Side-chain replacements in a minibinder against a Desulfitobacteriaceae bacteriocin

The binder covered a surface of a Desulfitobacteriaceae bacteriocin made of strands rich in aromatic and acidic residues, bordered by loops with both polar and hydrophobic side chains. All structures were computed models of the complex, and all binding outcomes were predicted from them rather than measured.

Target sequence: MKIRVSKKKTALLTLAMCSLLAFPAASYAETILVHASKSGAGYFISNWMEYKQASYSGSTEKLEYGFNTFLIHEDIAYAYSDGSRHAAKIVNGSGEHYGPWKWANEWSDLEVRHSGNTVNYYSVDWY

Starting binder, a helical protein of 71 residues: RSFEAYLANRDTFVALAEGLGPDGVRAFRRFRARSRELRHAYYDGMSDEEFDRRFLRLLREMIEALERAAQ

Predicted structure:
């Protein structure tokens, strides 16, 4: 009698704990330091480069991004931070792409083969 | 000013470099890397005058290398 009640309580607690463990691992979380995007096939025909600057928690975040047709068509992101480690990131039609991880005051350079009609450009940090 | 003129004509420089074969490709690849470094220095605080002077030098060097590749 008592054992059966204890086992039901244990199973219920186990299910509750499994539901809590279904909490996503934000144990791997990235922080967006600066972001830009282009959507539309017309942005992926001719060469261009743009520049964006933002502040994040007292740091200056710099992102140069664009499109290259030299040799192959590429999406470009160059990311810099004066106060945090960071990497360039691109999300294009073939998925997520990351540049090299850099300490503050260095540029992370990423160039990837273009795919799709929407490209997102970032500088990110990992926790 | 030289950077804006270059941007307006970048597609033409790309086509020319590719059409000149390996030497043209090398010349433009070198220019691309050096101009990126220079633009990053400009974003880090280089003056407009200094940037234009240095960019004009890079552009002239690339054009001269393309001319050599065409011979």
């Amino acid at each position: 009698m008592k054992i059966r009640v204890s086992k039901k309580k244990t199973a219920l607690l186990t299910l509750a704990m499994c539901s809590l463990l279904a909490f996503p691992a934000a144990s791997y979380a990235e922080t967006i330091l600066v972001h830009a995007s282009k959507s539309g096939a017309g942005y992926f025909i001719s060469n261009w480069m743009e520049y964006k600057q933002a502040s994040y928690s007292g740091s200056t975040e710099k992102l140069e991004y664009g499109f290259n047709t030299f040799l192959i068509h590429e999406d470009i992101a160059y990311a810099y931070s004066d106060g945090s480690r960071h990497a360039a990131k691109i999300v294009n039609g073939s998925g997520e792409h990351y540049g090299p991880w850099k300490w503050a005051n260095e540029w992370s350079d990423l160039e990837v083969r273009h795919s799709g009609n929407t490209v997102n450009y970032y500088s990110v940090d990992w926790y | 000013r030289s950077f804006e003129a270059y941007l307006a004509n970048r597609d033409t420089f790309v086509a020319l470099a590719e059409g000149l074969g390996p030497d043209g490709v090398r010349a433009f690849r070198r220019f691309r890397a050096r101009s990126r470094e220079l633009r990053h220095a400009y974003y880090d605080g280089m003056s407009d005058e200094e940037f234009d002077r240095r960019f004009l030098r890079l552009l002239r060097e690339m054009i001269e290398a393309l001319e050599r590749a065409a011979q």

Binder helix 1 lay against the target loops bearing Asn47 and Phe70, while helix 2 ran from Phe70 across the strands toward Lys62. Each variant was compared with the parent sequence, meaning the best design up to that point.

Arg10Asn with Arg32Gly seemed to diminish predicted affinity. Binder Arg10 had hydrogen-bonded to target Asn47 and Asn68, and binder Arg32 had rested on target Phe70 and formed salt bridges with Glu74 and Glu111. The variant could not be placed reliably, and either loss may have been responsible.

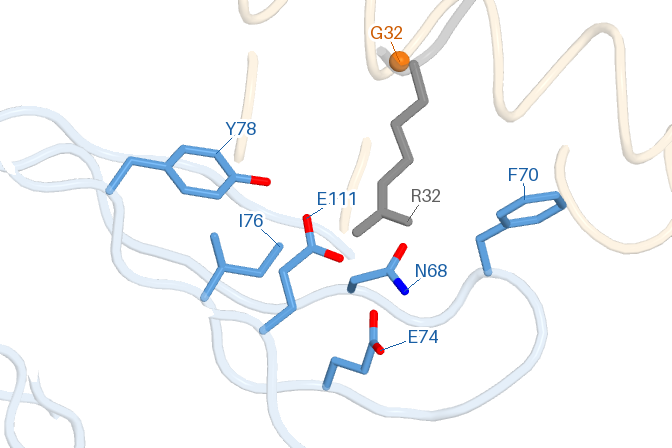
Arg32Gly overlaid on the parent pose near target Phe70, Glu74 and Glu111, with the old side chain gray, the new one orange and target residues blue. Here and below, any dashes link polar atoms that lie close in one sampled model; the text follows the consensus of the predictions, so the two can differ.

Arg29Lys and Asp44Thr were modeled together in helix 2 and appeared to impair binding. Binder Arg29 had only grazed target Phe70 and Leu71, whereas binder Asp44 had formed a salt bridge with target Lys62. Threonine cannot supply that charge, but the variant's binding mode was uncertain and the two effects were not separated.

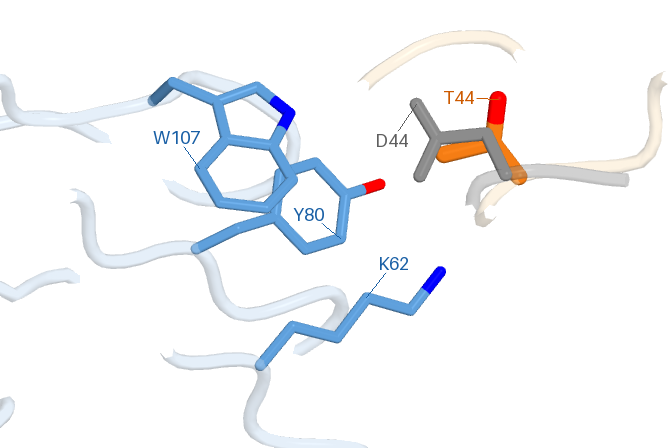
Asp44Thr overlaid on the parent pose near target Lys62, Tyr80 and Trp107.

The predicted effect of Phe28Ile on binding was detrimental. Phe28, in binder helix 2, had packed against target Phe70, and the variant gave no dependable pose. A branched aliphatic side chain may have been a poor substitute for contact between two rings.

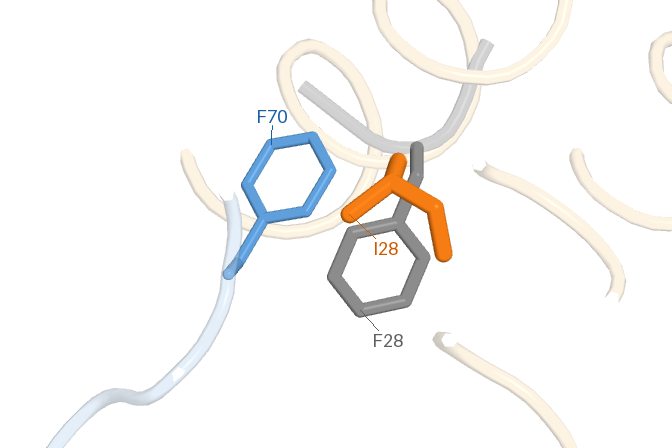
Phe28Ile overlaid on the parent pose beside target Phe70.

Taken on its own, Phe28Val appeared to disfavor binding in the model. Placement was again uncertain. Like isoleucine, valine presumably lacked the reach and flat face needed to meet target Phe70.

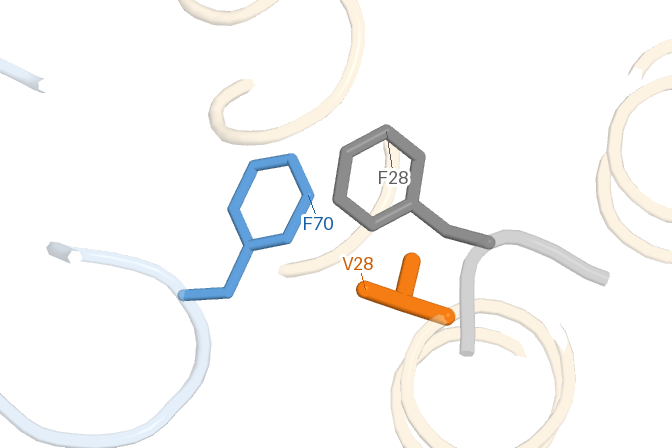
Phe28Val beside target Phe70.

Arg36Met seemed to lower predicted affinity. Arg36, in binder helix 2, had lain against target Tyr78 and paired with Asp109 and Glu111. Methionine kept a long side chain but no charge, and no reliable complex emerged, suggesting that this acidic patch favored a cation.

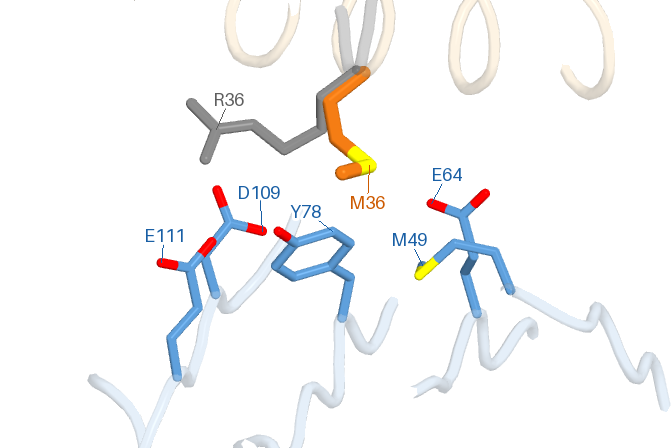
Arg36Met overlaid on the parent pose near target Tyr78, Asp109 and Glu111.

Phe28Tyr was modeled next and appeared to enhance binding. Tyrosine kept the packing against target Phe70, which binder Arg29 now joined. Together with the isoleucine and valine results, this suggested a preference for an aromatic ring, although no hydrogen bond to the target explained the hydroxyl's benefit. The variant became the parent sequence.

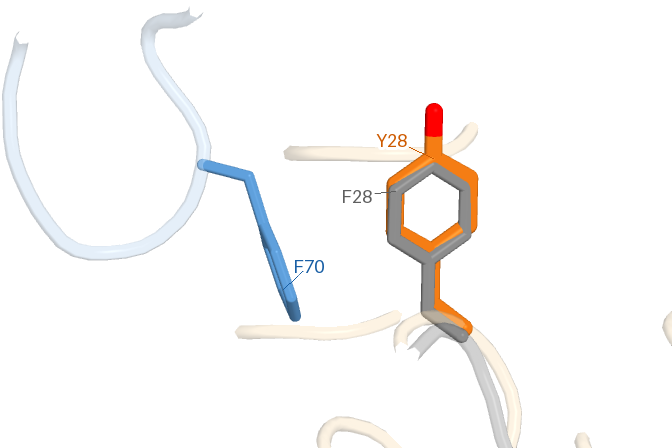
Phe28Tyr beside target Phe70.

The effect of Arg10Ala with Val25Ile on predicted binding was strongly favorable. In the parent sequence, Arg10 lay against target Asn47 and Trp48; alanine kept only the Asn47 contact. Binder Ile25 met target Phe70 and Leu71 as valine had, perhaps covering them better with its extra carbon. Binder Asp11 gained packing against target Ser46, while binder Arg29 lost its packing against Phe70. Neither replacement could be credited alone, and both were carried forward.

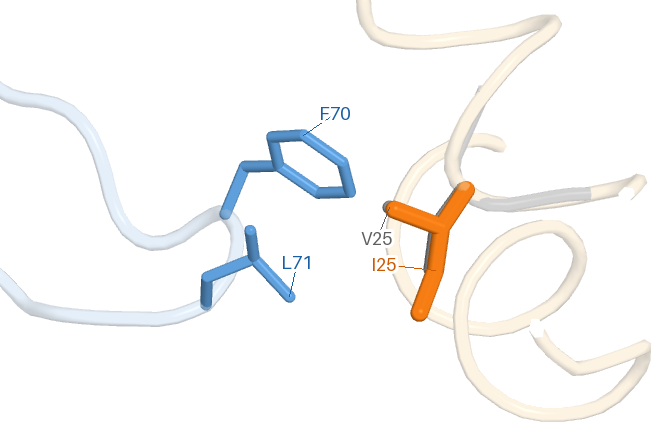
Val25Ile beside target Phe70 and Leu71.

By itself, Arg34Leu appeared to favor binding in the model and was retained. Neither side chain at this helix 2 position made steady contact with the target, but binder His40 gained a hydrogen bond to target Asp109. The benefit was probably indirect, perhaps through the way the helix was seated.

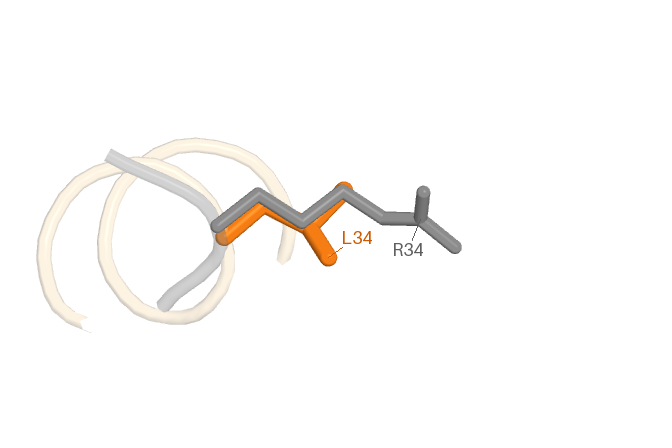
Arg34Leu, with no target residue close enough to be drawn.

Tyr43Ile seemed to diminish computed affinity. Tyr43, in binder helix 2, had packed against target Tyr51, Glu64 and Trp107. Isoleucine kept both aromatic partners and the backbone hydrogen bond to target Lys62, but leaned on Lys62 instead of Glu64. Binder Arg39 also lost its packing against Glu64, so poorer coverage of that residue may have been the cost.

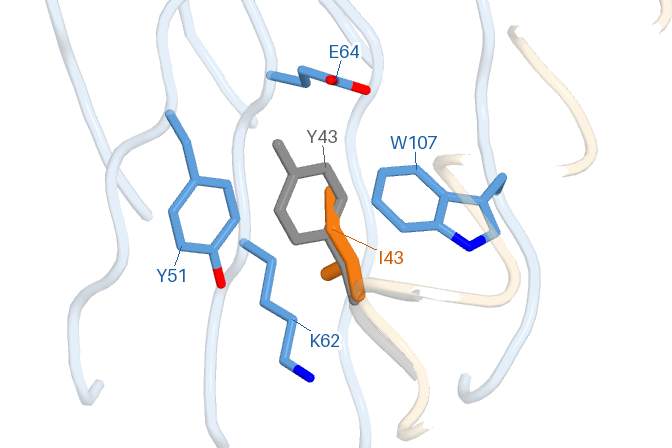
Tyr43Ile among target Tyr51, Lys62, Glu64 and Trp107.

When modeled together, Ala10Leu and Tyr28Phe appeared to impair binding severely. The two positions still touched target Asn47 and Phe70, respectively. Binder Arg32 lost its salt bridge to target Glu111, while binder Asp44 gained one to target Lys62. The return to phenylalanine undid an earlier gain, and leucine may have been too bulky, but their shares were unresolved.

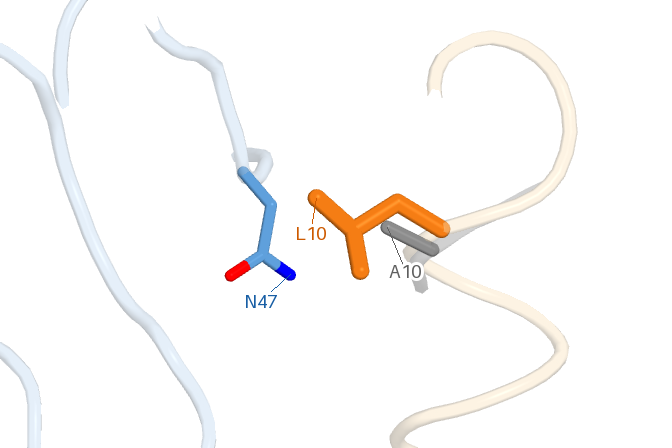
Ala10Leu beside target Asn47.

The computed effect of Leu38Val on binding was detrimental. Neither residue at this helix 2 position steadily touched the target. Binder Arg32 came away from target Phe70, and binder His40 switched its hydrogen bond from target Asp109 to Glu64, although binder Asp44 gained contacts with target Lys62 and Tyr80. Valine, being smaller and less suited to helices, may have shifted the helix.

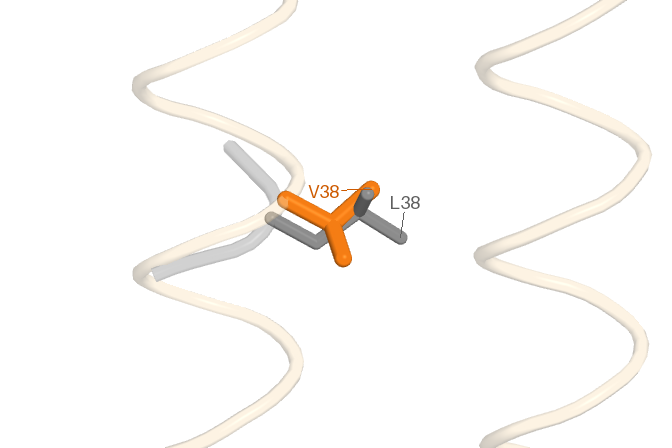
Leu38Val, with no target residue near enough to be shown.

Taken alone, Tyr43Arg appeared roughly binding-neutral in the prediction and was not adopted. Arginine preserved the packing against target Tyr51 and Trp107 and the backbone hydrogen bond to Lys62, and it formed a salt bridge with Glu64 where tyrosine had packed. Binder Arg32 also gained contact with target Asn68. Unlike isoleucine, arginine still engaged Glu64, which may explain why it was tolerated.

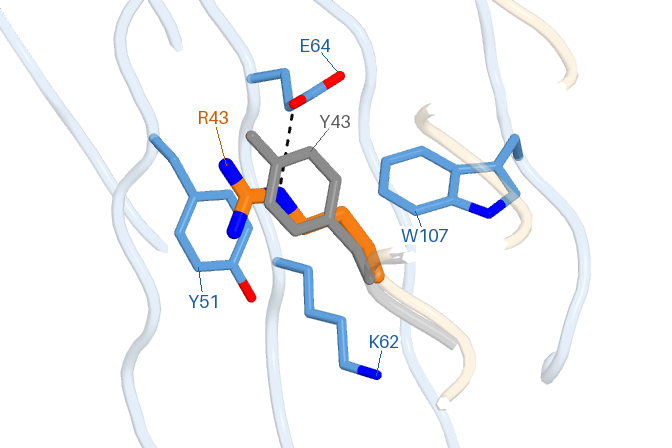
Tyr43Arg among target Tyr51, Lys62, Glu64 and Trp107.

Arg36Asp with Tyr43Phe seemed to reduce predicted affinity sharply, leaving no trustworthy pose. Aspartate put a negative charge where binder Arg36 had paired with target Asp109, making repulsion plausible and agreeing with the methionine result. Phenylalanine removed only the hydroxyl of binder Tyr43, but a contribution could not be excluded.

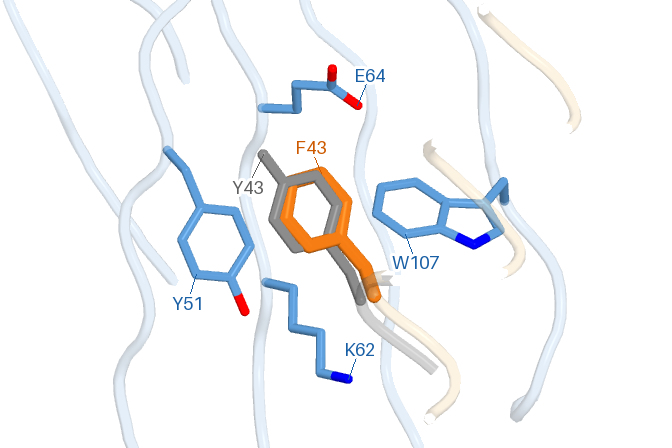
Tyr43Phe among target Tyr51, Lys62, Glu64 and Trp107.

Ala17Lys was modeled with Tyr43Ile, and the pair appeared to impair binding greatly. Ala17, in binder helix 1, had just brushed target Phe70, and the variant's placement was unreliable. Tyr43Ile alone had been less damaging in the same parent sequence, so lysine probably added to the penalty, perhaps by bringing bulk and charge to a hydrophobic loop.

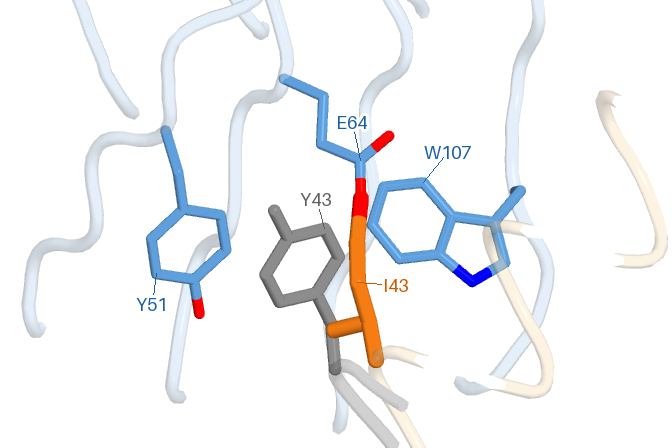
Tyr43Ile near target Tyr51, Glu64 and Trp107.

The effect of Val14Ala on predicted binding was strongly detrimental. Alanine in helix 1 still touched target Phe70, but presumably covered less of it. Binder Asp11 traded a hydrogen bond to target Asn47 for one to Thr69, and binder His40 lost its bond to target Asp109. New contacts from binder Glu18 to target Leu71 and binder Asp44 to target Lys62 evidently did not compensate.

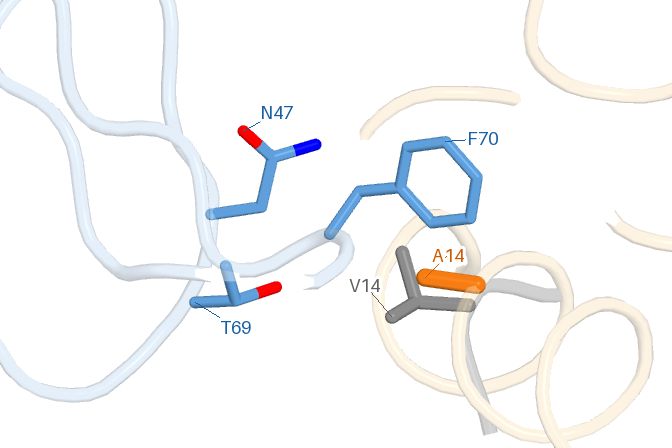
Val14Ala near target Asn47, Thr69 and Phe70.

On its own, Leu7Phe appeared to disfavor modeled binding markedly. Leu7, in binder helix 1, had scarcely reached target Met49, whereas phenylalanine pressed against Asn47, Trp48 and Met49. Binder His40 moved its hydrogen bond from target Asp109 to Glu64, and binder Asp44 exchanged a hydrogen bond to target Trp107 for a salt bridge to Lys62. The ring may have won local contact at the expense of the overall fit.

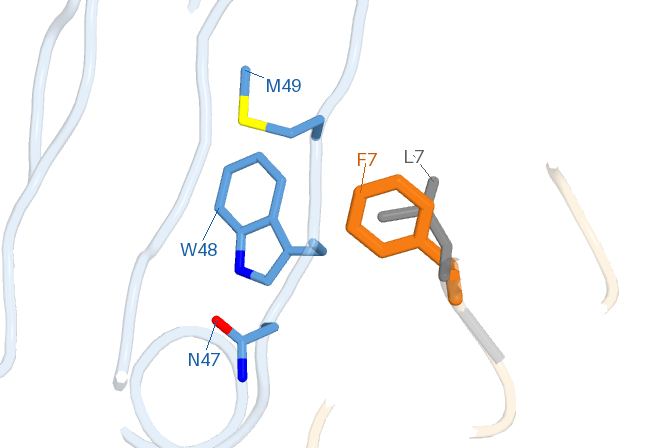
Leu7Phe near target Asn47, Trp48 and Met49.

Asp44Asn with Leu56Ser seemed to enhance predicted affinity, and both were kept. Binder Asp44 had hydrogen-bonded to target Trp107; asparagine instead bonded to target Lys62 and lay against Tyr80, a setting that may suit a neutral amide. Position 56, in binder helix 3, had no steady target contact before or after, although an indirect contribution remained possible.

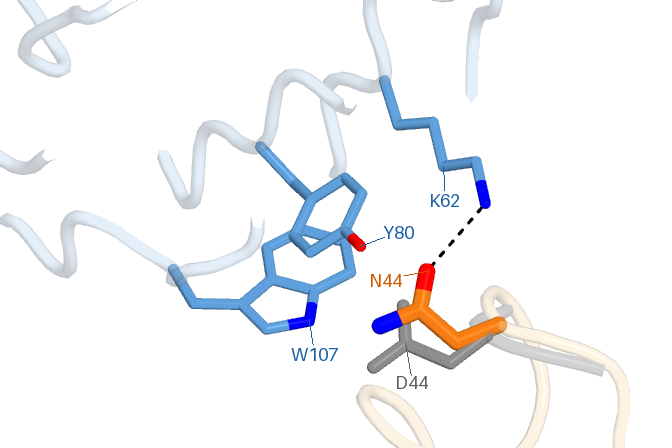
Asp44Asn near target Lys62, Tyr80 and Trp107.

This variant was the best design overall, carrying Arg10Ala, Val25Ile, Phe28Tyr, Arg34Leu, Asp44Asn and Leu56Ser. Its interface was modeled with confidence, and its predicted binding was far better than that of the starting binder.

Final sequence: RSFEAYLANADTFVALAEGLGPDGIRAYRRFRALSRELRHAYYNGMSDEEFDRRFSRLLREMIEALERAAQ

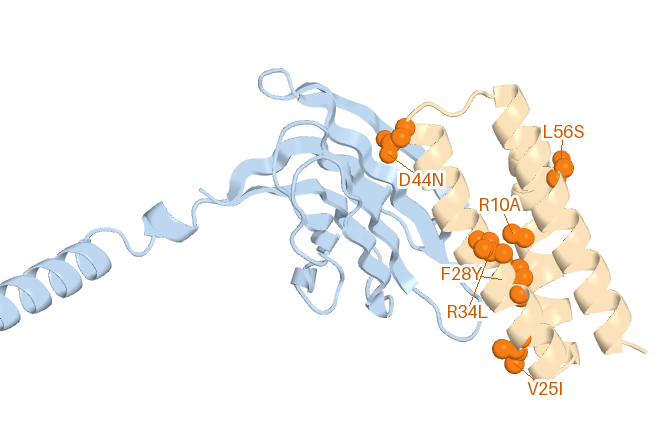
The whole final complex, with the target pale blue, the binder pale orange and side chains that differ from the start as orange spheres.

Overall, the predictions favored a binder that surrounded target Phe70 and Leu71 with hydrophobic surface: valine at binder position 14, isoleucine at 25 and an aromatic ring, preferably tyrosine, at 28. Over the acidic strands, they favored keeping binder Arg32 against target Glu74 and Glu111, and binder Arg36 and His40 against target Asp109. Binder position 43 was best served by tyrosine or arginine, which spanned target Tyr51, Glu64 and Trp107. At the edges, the favored design placed Ala10 and Asp11 by target Asn47, and Asn44 by target Lys62 and Tyr80, although the gains at binder positions 10, 25 and 44 all came from paired replacements. Away from the interface, leucine was preferred at binder positions 34 and 38. The predictions disfavored alanine at 14, branched aliphatic residues at 28 or 43, loss of positive charge at 36, phenylalanine at 7 and, probably, lysine at 17.